# Reshaping a nanobody against a helix-turn-helix regulator

The target is a helix-turn-helix transcriptional regulator from Burkholderiales, possibly just one domain of it. The site spans two helical stretches and nearby loops, and the binder is a 126-residue nanobody.

Target: MLREERKKLRNEPPKNLTAHEYAIAIEVALKREIGASRHAVKTLCKLTNASERTVQNWLAGVRGPSAVHLILLAQNFSSVRSTIMFLSGQEGQYAVGSEIIVDLLFEAIALLTQQ

Starting nanobody: QVQLQESGGGLVQAGGSLRLSCAASGNISGIIATGWYRQAPGKERELVASIRSDGSTNYADSVKGRFTISRDNAKNTVYLQMNSLKPEDTAVYYCAARAFEYDSSTDKFTPNSEYWGQGTQVTVSS

Predicted complex (target, then binder):
């Protein structure tokens, strides 16, 4: 009953997370927590020392943060930490791409163990 | 939430062509994949074609070489170009999207949000 009430997506897309899907996940997390205003851009620039163009690309889902920037974002935003934990540990219809997972896990584990 | 609106269905002779459109509106920033599914009377719904946010595509074997899925990011619209249509392509065609969502009230990332259009009829006559 529950699976049938959720619309079925048979022959689903490939399971591995792409770099673009990573970028979208971070975009969703950041926008929901801090928004996409000019103030949000300036705040993210200050927190990460990234350029405005780089931050605008994160907020537009064009390009995801580098590992160092992701760690700085995770230090400041629970939405980013939650997203990282999902992307690294979730089962189901999407699996994170192995190359992306390895890179993110090495960087994120270092950050999380400092807490 | 995401709303999906299909258009472009109709009646066409075998060997003909149609282009289906799926326009997305609402909170579309989290969409990671959009696809076309079809359901003929008495049959299960099946994937026809899908396109991921990076542009990669996937097709059912029965439509490879005849159908092409594409995306116009400026219009937030996904297209299915259907060529060399056959009577067995007759079905209701549904647009579906998969999205990442973050729910700030529960602090939860939701990876499997699925959205569906109402469907558009495609009928291929001999």
């Amino acid at each position: 009953m529950l699976r049938e009430e959720r619309k079925k997506l048979r022959n689903e897309p490939p399971k591995n997370l792409t770099a673009h899907e990573y970028a979208i996940a971070i975009e969703v997390a950041l926008k929901r927590e801090i928004g996409a205003s000019r103030h949000a851009v300036k705040t993210l620039c200050k927190l990460t020392n990234a350029s405005e163009r780089t931050v605008q690309n994160w907020l537009a889902g064009v390009r995801g943060p580098s590992a160092v920037h992701l760690i700085l974002l995770a230090q400041n935003f629970s939405s980013v930490r939650s997203t990282i934990m999902f992307l690294s540990g979730q089962e189901g219809q999407y699996a994170v791409g192995s190359e992306i997972i390895v890179d993110l896990l090495f960087e994120a584990i270092a950050l999380l163990t400092q807490q | 939430q995401v709303q999906l609106q299909e258009s472009g269905g109709g009646l066409v002779q075998a060997g003909g062509s149609l282009r289906l459109s799926c326009a997305a509106s609402g909170n579309i920033s989290g969409i990671i994949a959009t696809g076309w599914y079809r359901q003929a009377p008495g049959k299960e719904r099946e994937l026809v074609a899908s396109i991921r946010s990076d542009g990669s595509t996937n097709y059912a074997d029965s439509v490879k070489g005849r159908f092409t899925i594409s995306r116009d990011n400026a219009k937030n619209t996904v297209y299915l170009q259907m060529n060399s249509l056959k009577p067995e392509d007759t079905a209701v065609y549904y647009c579906a999207a998969r999205a990442f969502e973050y729910d700030s009230s529960t602090d939860k990332f939701t990876p499997n949000s699925e959205y569906w259009g109402q469907g558009t009829q495609v009928t291929v006559s001999s």

Every structure and outcome here is computed, and none is measured in an assay. Residues are numbered sequentially along each chain, not by an antibody scheme. Each candidate is compared with the baseline, the best design so far.

## I32Q

Q: Would I32Q, in CDR1, be predicted to help or hurt the interaction?

A: Hurt. Neither the starting nanobody nor this candidate can be placed reliably on the target, so contacts cannot explain the drop. I32 stays.

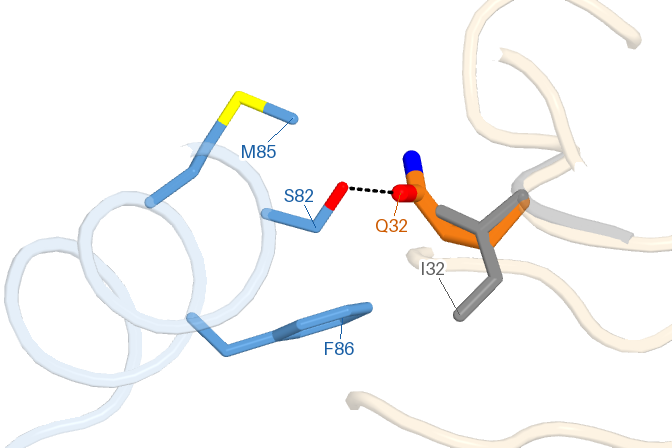
I32Q near target S82, M85 and F86, with the old binder laid onto the new pose (old side chain gray, new orange, target residues blue). The close-ups each come from a single predicted structure, whose polar contacts are dashed; the discussion ignores those that don't recur across predictions.

## F109M

Q: Is the F109M candidate a stronger or weaker predicted binder than the baseline?

A: Stronger. With methionine at this CDR3 position, the nanobody settles into a defined pose, M109 resting against target A25, V28, A29, T83 and F86. A flexible, nonpolar chain may fit this largely hydrophobic patch better than a rigid ring. The baseline takes on M109.

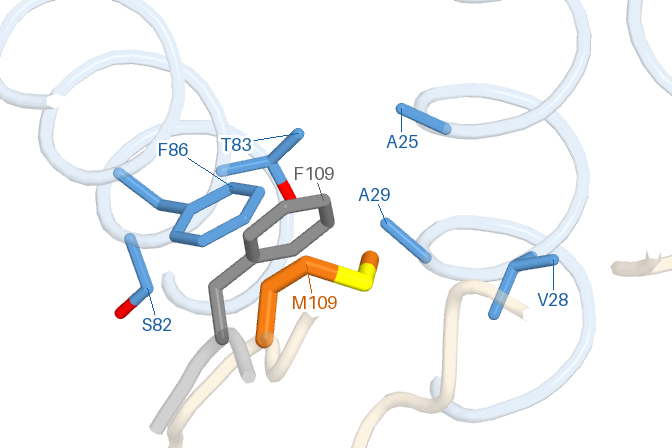
F109M with target A25, V28, A29, S82, T83 and F86.

## G35H/D107G

Q: Could you say whether G35H/D107G is favorable for predicted binding?

A: Yes, favorable. In CDR1, H35 meets target P13, where glycine had no steady contact. In CDR3, G107 gives up aspartate's side-chain hydrogen bonds to target S78 and S82 but keeps the backbone bond to S82.

The pose also moves. Binder F100 reaches target L87 and Y94, and binder N112 hydrogen-bonds to target Q93. Meanwhile, binder R98, M109 and P111 lose touch with target E12, V28 and F86, respectively. Neither replacement can be credited alone, and both carry forward.

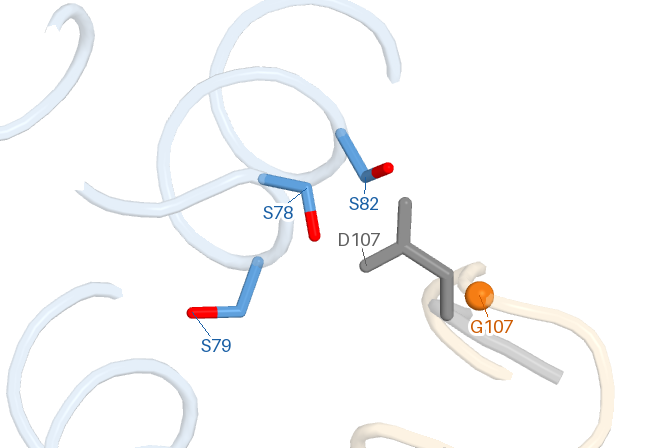
D107G with target S78, S79 and S82.

## E101G/E114Q

Q: Does E101G/E114Q improve or worsen predicted binding?

A: It worsens it greatly. These CDR3 glutamates only graze the target, E101 at V28 and E114 at R6, yet the candidate has no reliable pose. Such faint contacts do not explain the loss, though a loosened loop or the missing negative charge might. Both glutamates stay.

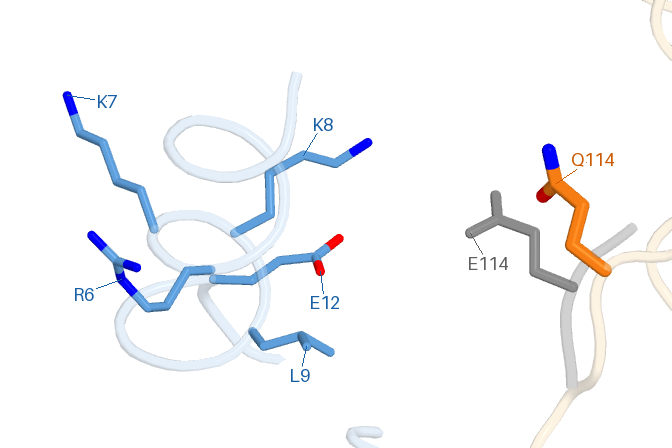
E114Q with target R6, K7, K8, L9 and E12.

## F100H

Q: Would F100H be expected to help or hurt?

A: Hurt, badly. In the baseline, CDR3's F100 nestles among target E21, I24, A25, F86, L87 and Y94. With histidine, the pose becomes uncertain. A smaller, more polar ring probably suits this greasy pocket poorly, and F100 is kept.

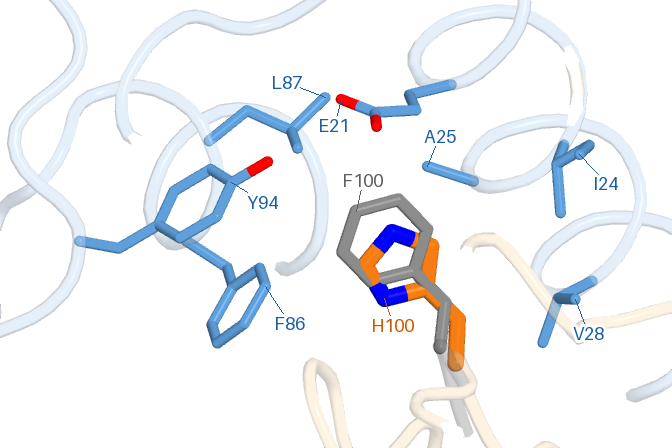
F100H laid onto the earlier design's pose, with target E21, I24, A25, V28, F86, L87 and Y94.

## A99V/G107D

Q: Does A99V/G107D make a stronger or weaker predicted binder?

A: A stronger one. Restoring aspartate at CDR3 position 107 adds a hydrogen bond to target S78 alongside the backbone bond to S82. Neither alanine nor valine at 99 touches the target steadily, so any effect there is presumably indirect, perhaps through loop shape. The two contributions cannot be separated, and both join the baseline.

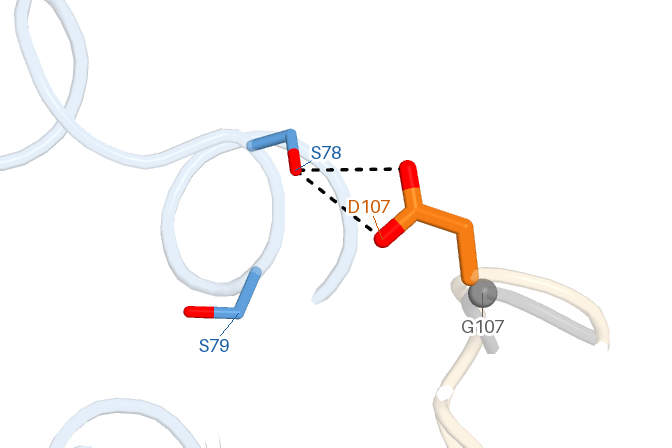
G107D with target S78 and S79.

## Y102R

Q: Is Y102R a favorable change in the prediction?

A: No, strongly unfavorable. CDR3's Y102 lies against target R32, S79 and S82, whereas the arginine candidate finds no dependable placement. Losing the flat ring may be the problem, possibly compounded by a positive charge near R32. Tyrosine remains.

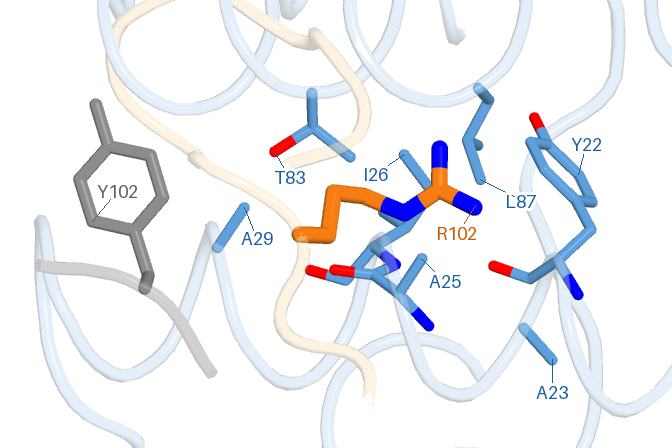
Y102R laid onto the earlier design's pose, with target Y22, A23, A25, I26, A29, T83 and L87.

## P111L

Q: Can you tell me whether P111L improves or worsens modelled binding?

A: It improves it. Proline at this CDR3 position touches target E91, while leucine leans on target P14 and F86, more natural partners for a hydrophobic side chain.

The pose adjusts too: binder D54 meets target H20, binder F100 gains target P14, and binder D107 swaps its hydrogen bond to target S78 for one to S82. The gain may therefore reflect both better nonpolar contact and a reseated loop. L111 enters the baseline.

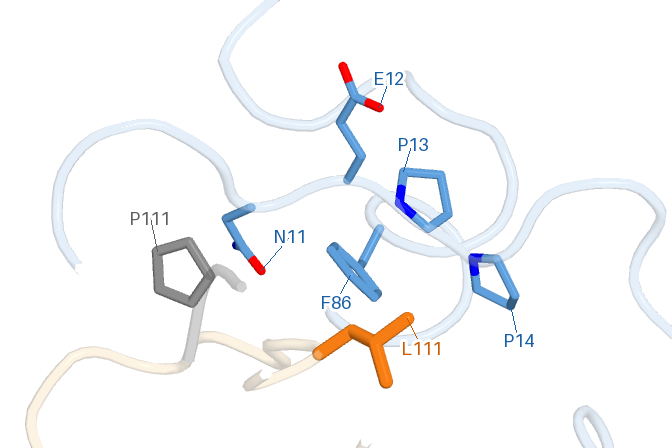
P111L with target N11, E12, P13, P14 and F86, the old binder laid onto the new pose.

## G30R

Q: Would G30R help or hurt the predicted interaction?

A: Hurt, by a wide margin. CDR1's G30 brushes target I24 and V28, and arginine makes fuller contact with V28. Binder Y102 gains a backbone hydrogen bond to target R32, while binder D54 leaves target H20. These changes hardly account for so large a drop, but a bulky, charged residue may be awkward beside this nonpolar surface. Glycine stays.

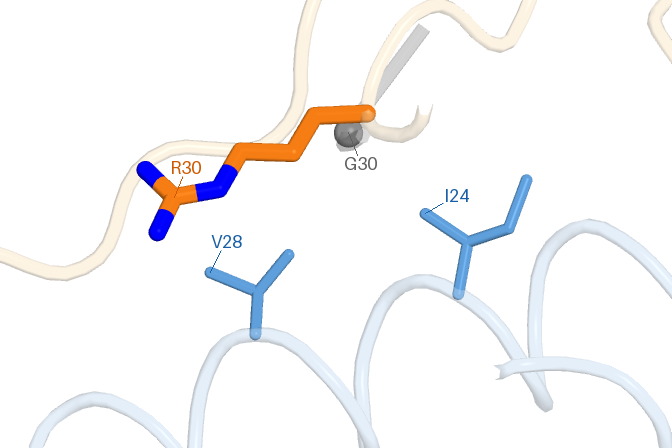
G30R with target I24 and V28.

## E114Y

Q: Which better describes the E114Y candidate, a stronger or a weaker predicted binder?

A: A weaker one. E114 has no steady target contact in this baseline, and tyrosine reaches target L9. Binder D107 also regains its bond to target S78. However, CDR2's R52 loses its salt bridge to target E21, which may outweigh both additions. E114 is retained.

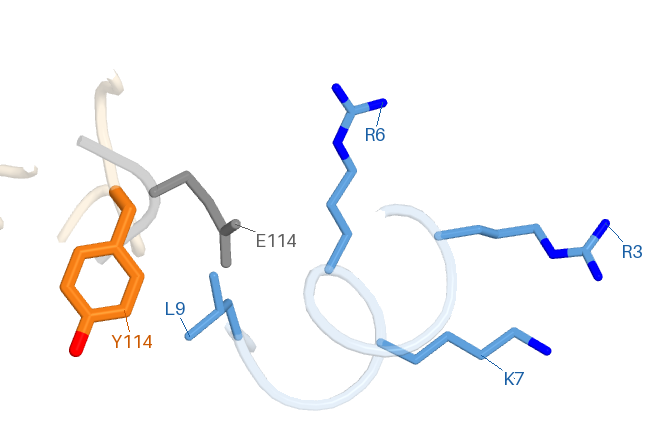
E114Y with target R3, R6, K7 and L9.

## F100W

Q: Could you say whether F100W is predicted to be favorable?

A: No, it is very unfavorable. Tryptophan keeps phenylalanine's contacts with target P14, I24, A25, F86 and L87, adds V28, and hydrogen-bonds to the backbone of E21. As with G30R, binder Y102 gains a backbone bond to target R32 and binder D54 loses target H20. The contacts alone do not explain the result; the larger ring may crowd the pocket. F100 stays.

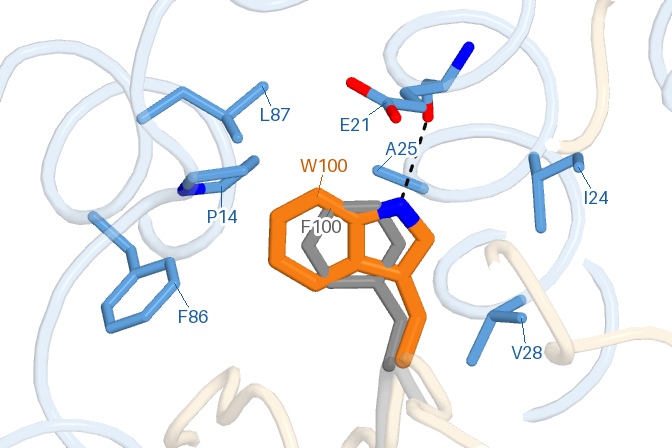
F100W with target P14, E21, I24, A25, V28, F86 and L87.

## I32G/Y102D

Q: Does I32G/Y102D improve or worsen computed binding?

A: It worsens it sharply, leaving no trustworthy pose. In the baseline, binder I32 sits against target P14, E21 and I24, and binder Y102 against target R32 and S79. Both replacements strip away contact surface, so either could be responsible. Aspartate might seem a good partner for R32, but it does not rescue this pair. Neither replacement is kept.

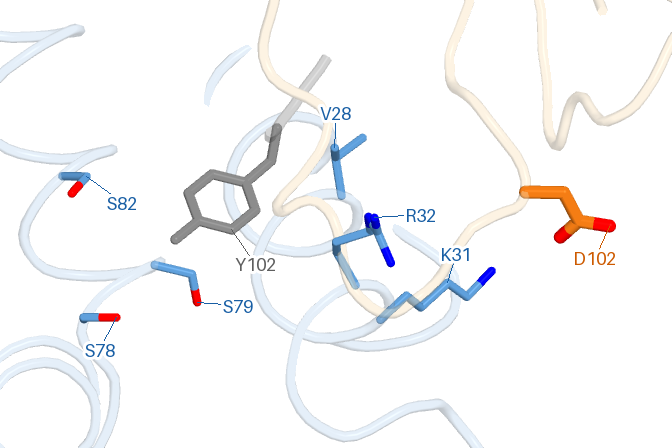
Y102D laid onto the earlier design's pose, with target V28, K31, R32, S78, S79 and S82.

## T110G

Q: Would T110G be expected to help or hurt?

A: Neither, really. CDR3's T110 contacts target N11, while glycine only skims target F86. The N11 contact apparently contributes little. With no clear gain, the baseline keeps threonine.

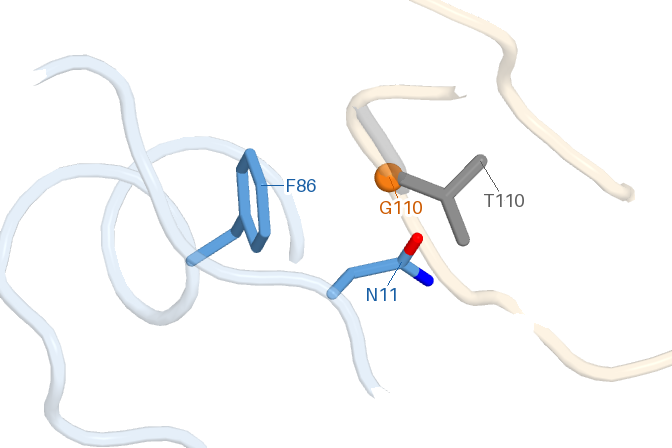
T110G with target N11 and F86.

## R52K/F100L

Q: Is the R52K/F100L candidate a stronger or weaker predicted binder?

A: Weaker. Lysine preserves the salt bridge to target E21, but leucine holds only target I24 and A25, giving up P14, E21, F86 and L87. Binder Y102 and M109 pick up target A29 and A25, respectively. An underfilled pocket is the likelier cause, although lysine cannot be ruled out. The baseline is unchanged.

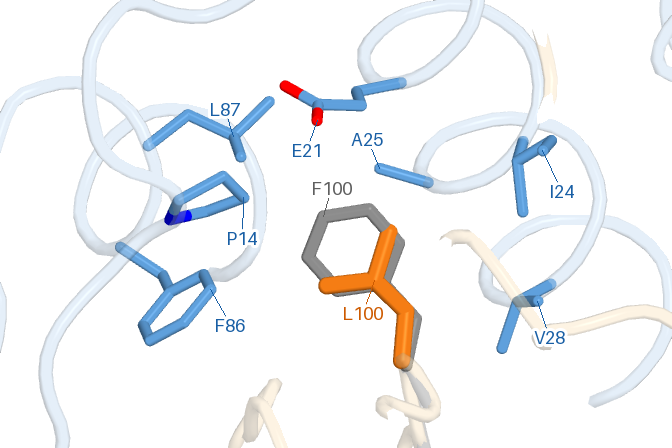
F100L with target P14, E21, I24, A25, V28, F86 and L87.

## R52K/F100N

Q: Is R52K/F100N favorable for predicted binding?

A: No, it is far worse than the baseline. In place of the R52 salt bridge and the well-seated F100 ring, there is no convincing pose at all. The previous candidate also carries K52 and still docks, which suggests that polar asparagine suits the pocket even less than leucine. Both replacements are dropped.

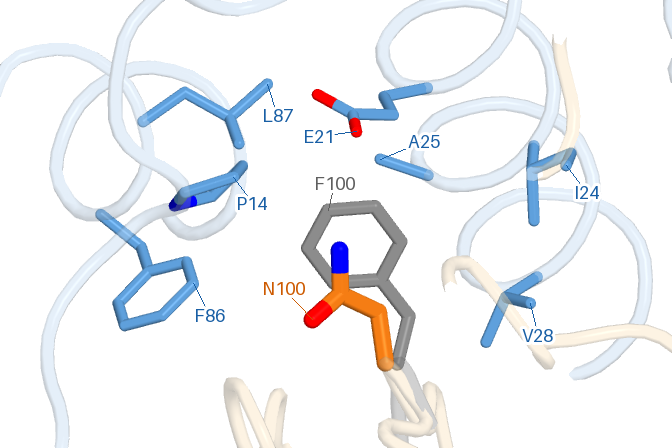
F100N laid onto the earlier design's pose, with target P14, E21, I24, A25, V28, F86 and L87.

## The resulting design

The best design is the P111L candidate, which carries G35H/A99V/F109M/P111L relative to the start. Its predicted binding is far better than the starting nanobody's, and its modelled interface is moderately confident.

Final nanobody: QVQLQESGGGLVQAGGSLRLSCAASGNISGIIATHWYRQAPGKERELVASIRSDGSTNYADSVKGRFTISRDNAKNTVYLQMNSLKPEDTAVYYCAARVFEYDSSTDKMTLNSEYWGQGTQVTVSS

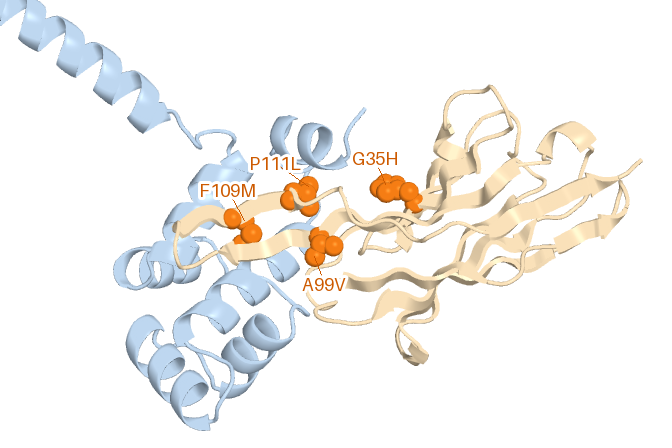
The whole final complex, with the target pale blue, the binder pale orange and the side chains that differ from the start as orange spheres.

## What this target wants

The predictions favor a hydrophobic core supplied mainly by CDR3. Position 100 does best as phenylalanine, filling the pocket around target P14, I24, A25, F86 and L87. Flexible M109 covers target V28, A29, T83 and F86, while nonpolar L111 and I32 flank target P14.

Around that core, they favor tyrosine at 102 against target R32 and S79, a positive charge at 52 facing target E21, and hydrogen bonding from D107 to target S82. Binder D54 rests on target H20, and position 110 tolerates glycine.

They argue against polar, smaller or larger residues at 100, charged replacements at 102, arginine at 30, tyrosine at 114, and removing E101 and E114 together. Extra contacts alone are a poor guide here, since several candidates gain them and still lose predicted binding.